# Side-chain edits in a minibinder against the terminase small subunit

The target was the terminase small subunit.

Target sequence: MSVFALEQQLNKSKQAIDLRNLALKLSENAEFKKVILDEFCVKECARYAQLSADPTLSAEDRANSLALAQAAGHLKRYLSVLVRMGDVAESDLVNLQEQIELARAEEGAE

Starting binder sequence: SSFFKELSKIAAKAFVQTFAFILQILKKSGLSKKDKKEFLSFFLEILKSFEEALESSSDDDDDEAKEILAAVKSLIESFEEELEEVEKS

A model of the two together, with the target as the first chain:
């Protein structure tokens, strides 16, 4: 793998770690819980779930409403994914930095 | 990321609309300047990851995927504008 490709991978790993740390911090924040997790993920979710059964809507609009109700679940699942991705990135960080040092030495020796 | 690449078109559209609702909630919230900046920045980074996933998997013949990508780009601009407004206040 080239030095350029390894450095891009390092930058993405650092971004994943930063985003995981922020997701963990926000998940414990009282205002984030209230405004995002309760207001959106509970209240708006419930409203769209009711619309998904509304007979005055077309079948397509009901399906879209169900997808919107499920979006709260997708957001919460993605938050869990962010934490897992950051954990993996953090565990691999030292090895990636060593690979970059080795690749730089090999490119310089050519 | 693989998360966004695995979403159906319907789920991806719903996810886009979710961010639009979140932006309205944050704009109208009584949150502190510090919290607004942090929450807006968090969702902006998620949107940028979504954009990257859509661009890396884009098919030139897939007009629906292009529409979803355009909507994500528009949301990124709107979040950036609101973040700038919050920073000025």
């Amino acid at each position: 793998m080239s030095v350029f490709a390894l450095e891009q991978q390092l930058n993405k790993s650092k971004q994943a770690i930063d985003l995981r740390n922020l997701a963990l911090k926000l998940s414990e924040n009282a205002e984030f819980k209230k405004v995002i997790l309760d207001e959106f993920c509970v209240k708006e979710c419930a409203r769209y779930a009711q619309l998904s059964a509304d007979p005055t809507l077309s079948a397509e609009d009901r399906a879209n409403s169900l997808a919107l109700a499920q979006a709260a679940g997708h957001l919460k699942r993605y938050l869990s994914v962010l934490v897992r991705m950051g954990d993996v990135a953090e565990s691999d960080l030292v090895n990636l930095q060593e690979q970059i040092e080795l690749a730089r030495a090999e490119e310089g020796a050519e | 990321s693989s998360f966004f690449k695995e979403l159906s078109k319907i789920a991806a559209k719903a996810f886009v609309q979710t961010f639009a609702f979140i932006l309205q909630i944050l704009k109208k919230s009584g949150l502190s300047k510090k919290d607004k900046k942090e929450f807006l920045s968090f969702f902006l980074e998620i949107l940028k990851s979504f954009e990257e996933a859509l661009e890396s998997s884009s098919d030139d013949d897939d007009d629906e995927a292009k529409e979803i990508l355009a909507a994500v780009k528009s949301l990124i601009e709107s979040f950036e504008e609101e973040l700038e407004e919050v920073e000025k206040s």

Every structure and binding outcome described here came from prediction, and none was measured.

## 1. L31W

Binder L31, in a loop, lay against target E31 and V35. Carrying L31W, the binder was predicted to attach less firmly than the starting design, which remained the incumbent. Tryptophan hydrogen-bonded to target E31 but left V35, and binder F39 lost target E31 and F32. The bulky ring probably disturbed the neighboring packing.

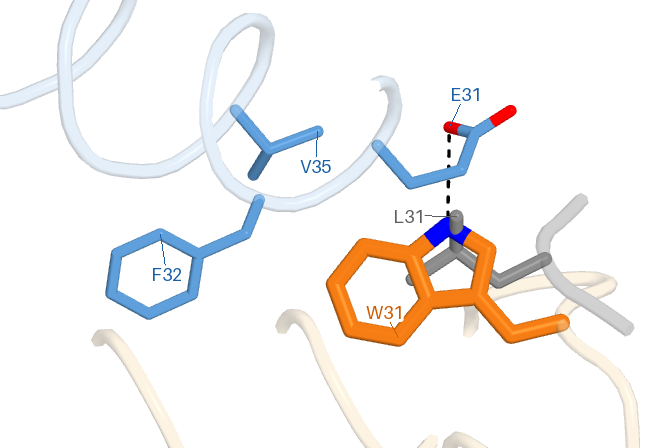
L31W beside target E31, F32 and V35, with the old side chain gray, the new one orange and target residues blue. The close-ups each come from a single predicted structure, whose polar contacts are dashed; the discussion ignores those that don't recur across predictions.

## 2. F42I

Binder F42, on helix 2, filled a hydrophobic patch of target L19, L22, A23, L26, F32, L79 and L82. Here F42I sharply lowered predicted binding. No reliable pose emerged, so contacts could not explain the loss. Isoleucine is also hydrophobic, but its branch next to the backbone may have fitted poorly.

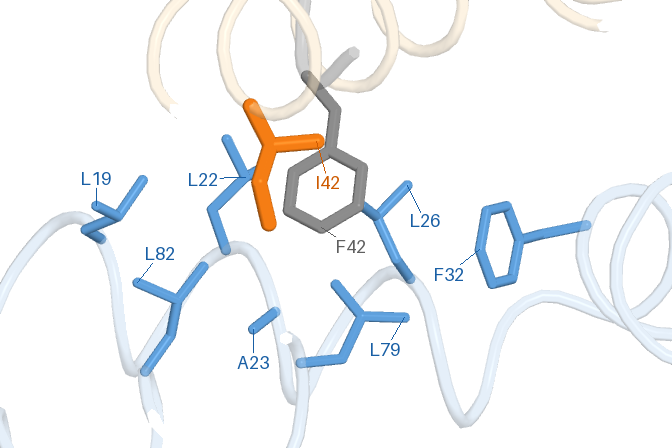
F42I among target L22, L26, F32 and L79.

## 3. T18N

Binder T18, on helix 1, rested on target F40. The verdict on T18N was likely worse binding. Asparagine only grazed target A71 and A72, and the binder shifted. A polar amide probably suited this nonpolar surface less well than threonine, which offers a methyl group.

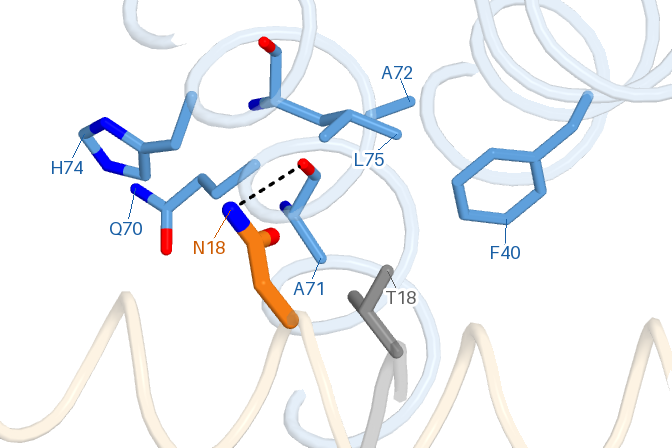
T18N near target F40, A71 and A72.

## 4. F4Y and F42V

Binder F4, in a loop, touched target Y78, while binder F42 occupied the hydrophobic patch. With F4Y and F42V, the mutant ranked far below the incumbent in predicted binding. It could not be placed reliably on the target. Valine branches at the beta carbon as isoleucine does, making it the likelier cause, although F4Y was never tested alone.

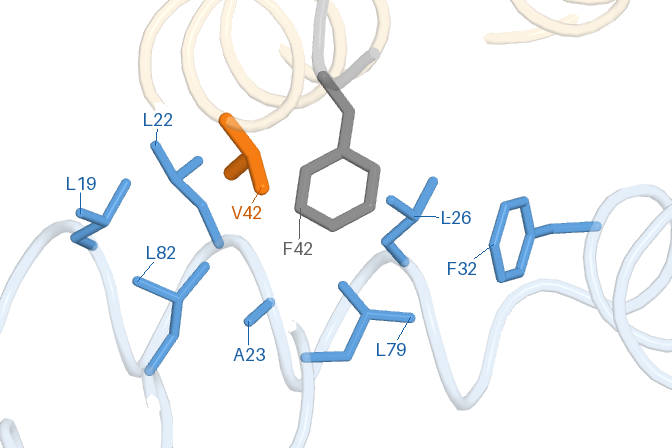
F42V among target L22, L26, F32 and L82.

## 5. F21R

Binder F21, on helix 1, lay against target F40. In the presence of F21R, modelled binding appeared enhanced, and the mutant became the incumbent. Arginine kept the contact with target F40 and formed a salt bridge to target E44, while binder I22 also reached F40. Its long aliphatic stem apparently replaced the ring's packing while delivering a complementary charge.

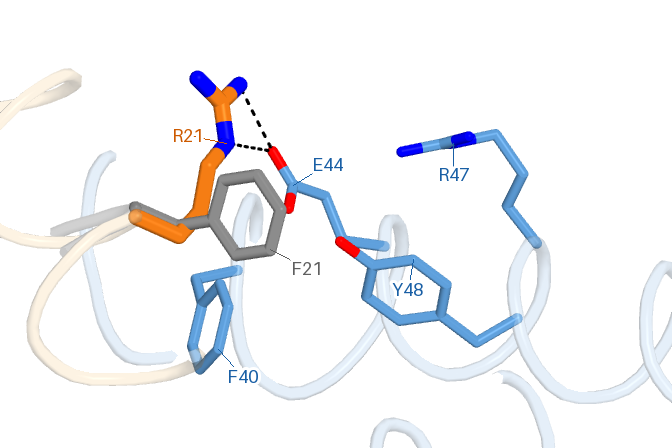
F21R beside target F40 and E44.

## 6. F39K and E45D

On helix 2, binder F39 nestled against target L26, N29, E31 and F32, whereas binder E45 only brushed target L19. Carrying F39K and E45D, the binder was expected to attach far less firmly. No dependable pose was found. Putting a charge into the largely nonpolar site of F39 was the more plausible cause, though the edits were not separated.

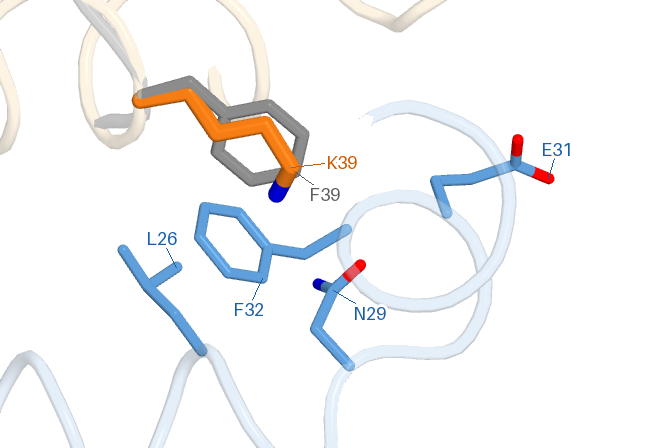
F39K, laid onto the earlier design's pose, near target L26, N29, E31 and F32.

## 7. A11Q and D35N

Binder A11, on helix 1, skimmed target H74, and binder D35, on helix 2, hydrogen-bonded to target N29. Here A11Q and D35N raised predicted binding, and both were carried forward. Q11 remained peripheral, but N35 hydrogen-bonded to target N29 and E31. Replacing a carboxylate with a hydrogen-bond donor beside a glutamate plausibly helped, although the gain belonged to the pair.

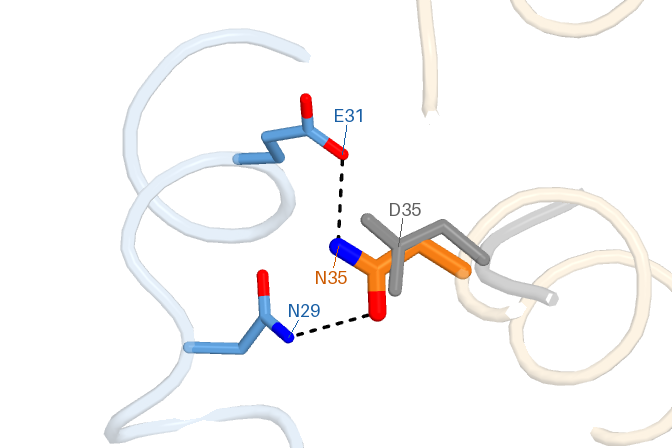
D35N beside target N29 and E31.

## 8. L31F and E38R

Binder L31 touched target E31. Binder E38, on helix 2, lay along target L22, K25 and L26 and formed a salt bridge with K25. In short, L31F with E38R likely meant worse binding. Phenylalanine added target V35, but arginine left target L22 and brought a positive charge close to K25. Repulsion, extra bulk in the loop or both could have been responsible.

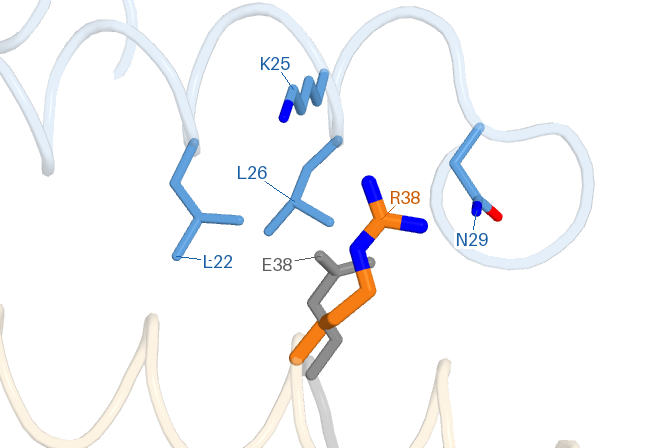
E38R near target L22, K25 and L26.

## 9. F39G

The ring of binder F39 sat among target L26, N29, E31 and F32. With F39G, predicted binding fell far below the incumbent's. Glycine scarcely reached target L26 and F32, and binder F42 also lost target F32. New contacts with target V35 and I36 elsewhere did not compensate. Removing the ring probably left a cavity and may have loosened helix 2.

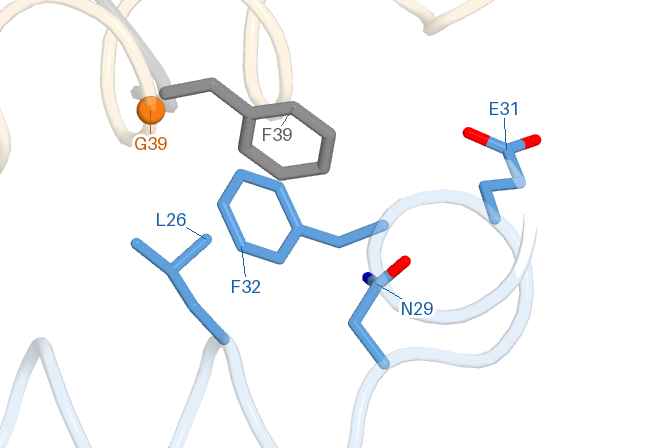
F39G beside target L26, N29, E31 and F32.

## 10. I22L and N35L

Binder I22, on helix 1, touched target F40, and binder N35 hydrogen-bonded to target N29 and E31. In the presence of I22L and N35L, computed binding appeared diminished. Binder L22 kept target F40 and added I36, while binder L35 merely leaned on target E31. The lost hydrogen bonds offered a likely explanation, though several packing contacts elsewhere also disappeared.

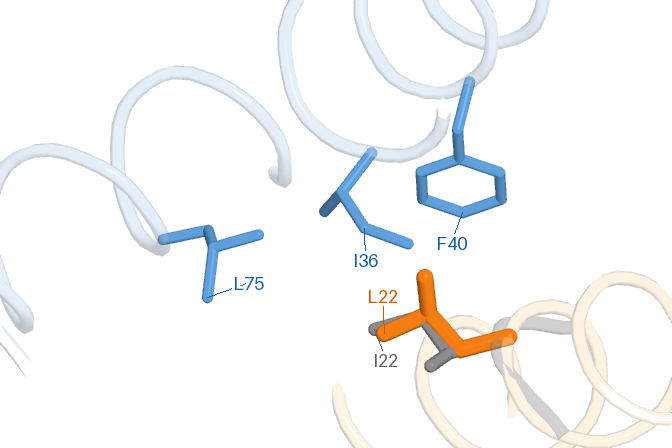
I22L near target I36, F40 and L75.

## 11. A14V and L31F

Binder A14, on helix 1, fitted against target A67 and L68, and binder L31 against target E31. Carrying A14V and L31F, the binder was predicted to hold less firmly. Valine added target A71 and phenylalanine added V35, but binder Q17 lost target L68 and binder F43 lost target L75. Either larger side chain might have eased its neighbors off the surface.

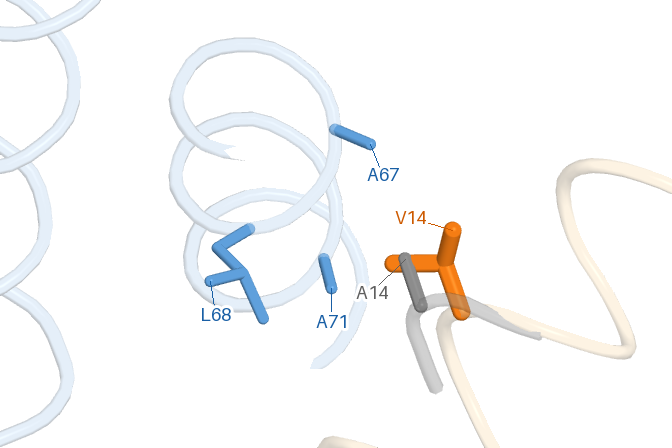
A14V beside target A67, L68 and A71.

## 12. F15Y

Binder F15, on helix 1, contacted target H74 and L75. Here F15Y kept predicted binding about steady, and the incumbent stayed. Tyrosine lay against target A71 and H74 and hydrogen-bonded to the histidine, but it left L75, and binder F4 lost target Y78. The gains and losses seemed to cancel.

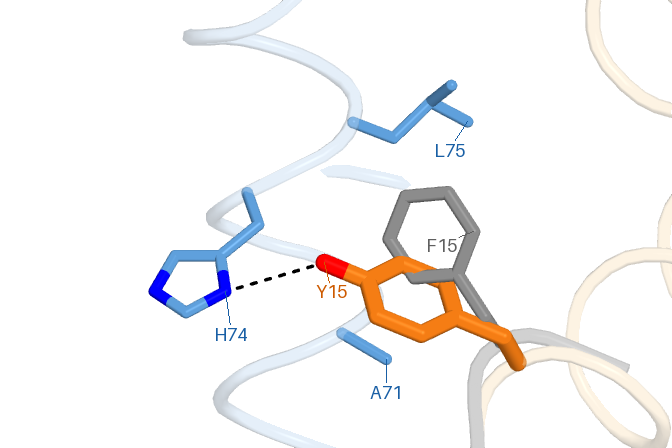
F15Y near target A71, H74 and L75.

## 13. Q11T and T18M

Binder Q11 grazed target H74, and binder T18 rested on target F40. For Q11T with T18M, the forecast was essentially no change in binding, and neither edit was kept. Threonine settled against target H74 and methionine spanned target F40, A71 and L75. However, binder F3 lost H74 and binder F15 lost L75, suggesting that packing had simply been redistributed.

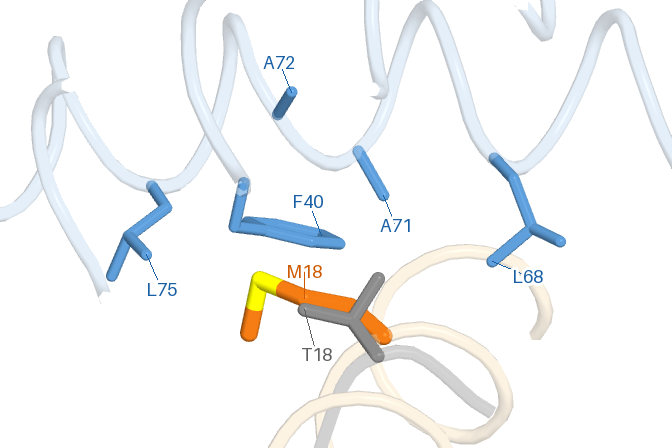
T18M among target F40, A71 and L75.

## 14. N35H and F39W

Binder N35 hydrogen-bonded to target N29 and E31, and binder F39 touched both, along with target L26 and F32. With N35H and F39W, the mutant likely ranked below the incumbent as a binder. Histidine bonded only to E31. Tryptophan left N29 and extended to target V35 and I36, while binder F42 lost target F32 and binder F43 lost target L75. Crowding, the missing hydrogen bond or both may have outweighed the added reach.

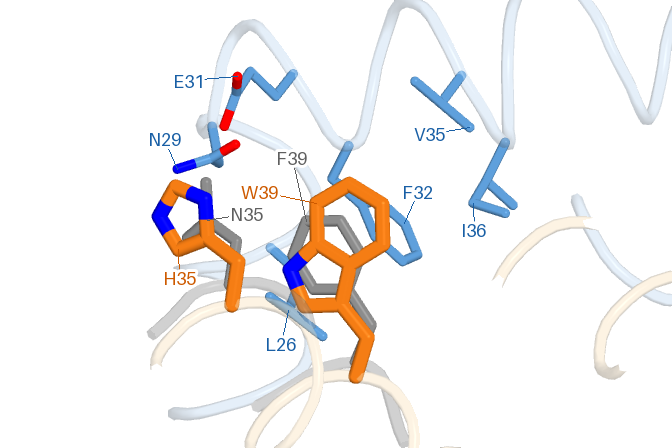
F39W and N35H near target L26, N29, E31, F32, V35 and I36.

## 15. S32K and F42L

Binder S32, in the loop, brushed target E31, and binder F42 spanned the patch around target L26 and F32. In the presence of S32K and F42L, modelled binding appeared enhanced, and the mutant became the incumbent. Binder K32 made a backbone hydrogen bond to target E31, L42 retained only target L26 and F32, and binder E45 settled onto target L19. Leucine branches farther from the backbone than isoleucine or valine and favors helices, which may explain why it was accommodated. Neither edit could be credited alone.

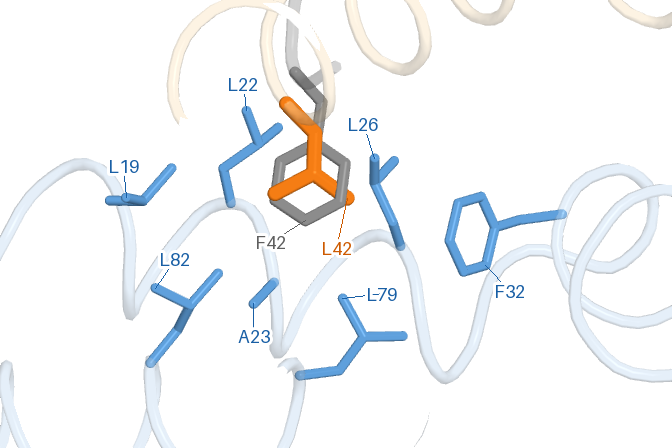
F42L among target L19, L26, F32 and L82.

## 16. T18A and E38M

Binder T18 touched target F40, while binder E38 paired with target K25 and lay against L22 and L26. Carrying T18A and E38M, the binder was expected to attach about as firmly, so the incumbent stayed. Both replacements preserved those packing contacts, although the salt bridge vanished. The bridge therefore seemed dispensable, unless the alanine offset its loss.

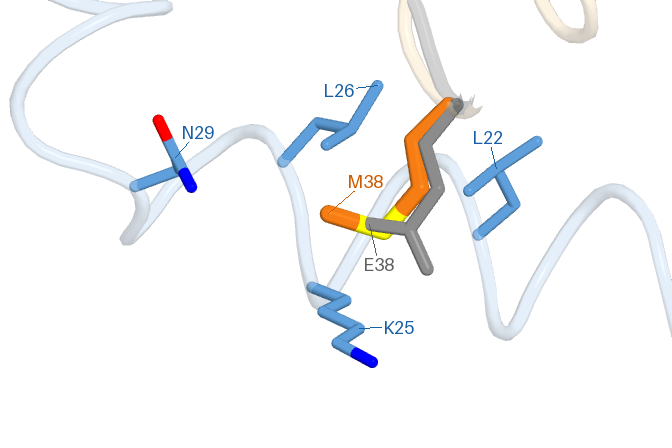
E38M beside target L22, K25 and L26.

## 17. A14S and E38K

Binder A14 met target A67 and L68, and binder E38 still formed its salt bridge to target K25. Here A14S and E38K greatly lowered predicted binding. Serine kept alanine's partners, and lysine touched target L22 and L26 but placed its charge near K25. Repulsion was the likely reason, as with arginine, though a hydroxyl on a nonpolar surface may have added to the cost.

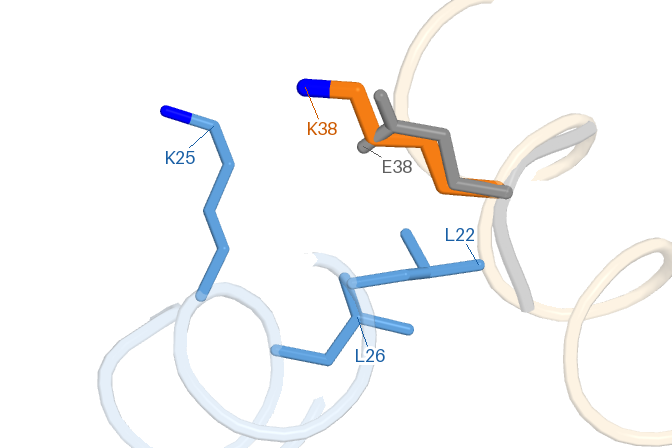
E38K beside target L22, K25 and L26.

## The final design and the target's preferences

The best design carried A11Q, F21R, S32K, D35N and F42L, and its predicted binding was far better than that of the start.

Final binder sequence: SSFFKELSKIQAKAFVQTFARILQILKKSGLKKKNKKEFLSLFLEILKSFEEALESSSDDDDDEAKEILAAVKSLIESFEEELEEVEKS

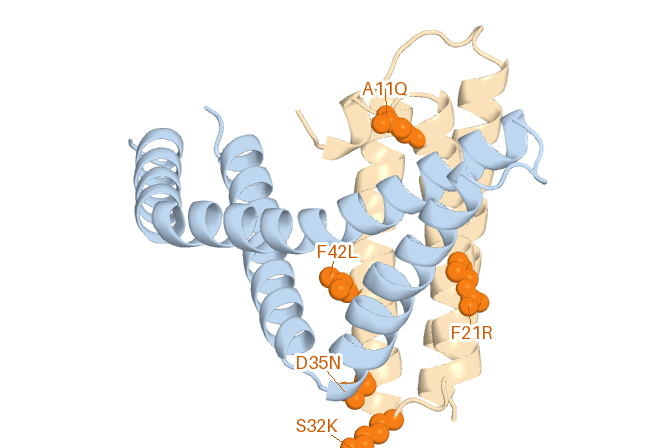
The final complex, with the target pale blue, the binder pale orange and side chains that differ from the start as orange spheres.

The predictions favored a well-fitted hydrophobic center on binder helix 2, facing target L26 and F32: phenylalanine at 39 and leucine or phenylalanine at 42, supported by the unedited F43 and I46. Around it they favored complementary polar groups, with arginine at binder position 21 covering target F40 and pairing with E44, and asparagine at binder position 35 bonding to target N29 and E31. Binder position 38 accepted glutamate or methionine, 18 accepted threonine, alanine or methionine, and 15 accepted phenylalanine or tyrosine.

The predictions disfavored binders with a beta-branched residue at 42, glycine, lysine or tryptophan at 39, an aromatic ring at 31, asparagine at 18, valine or serine in place of A14, or a positive charge at 38 opposite target K25. Several of these preferences rested on paired edits and were correspondingly less certain.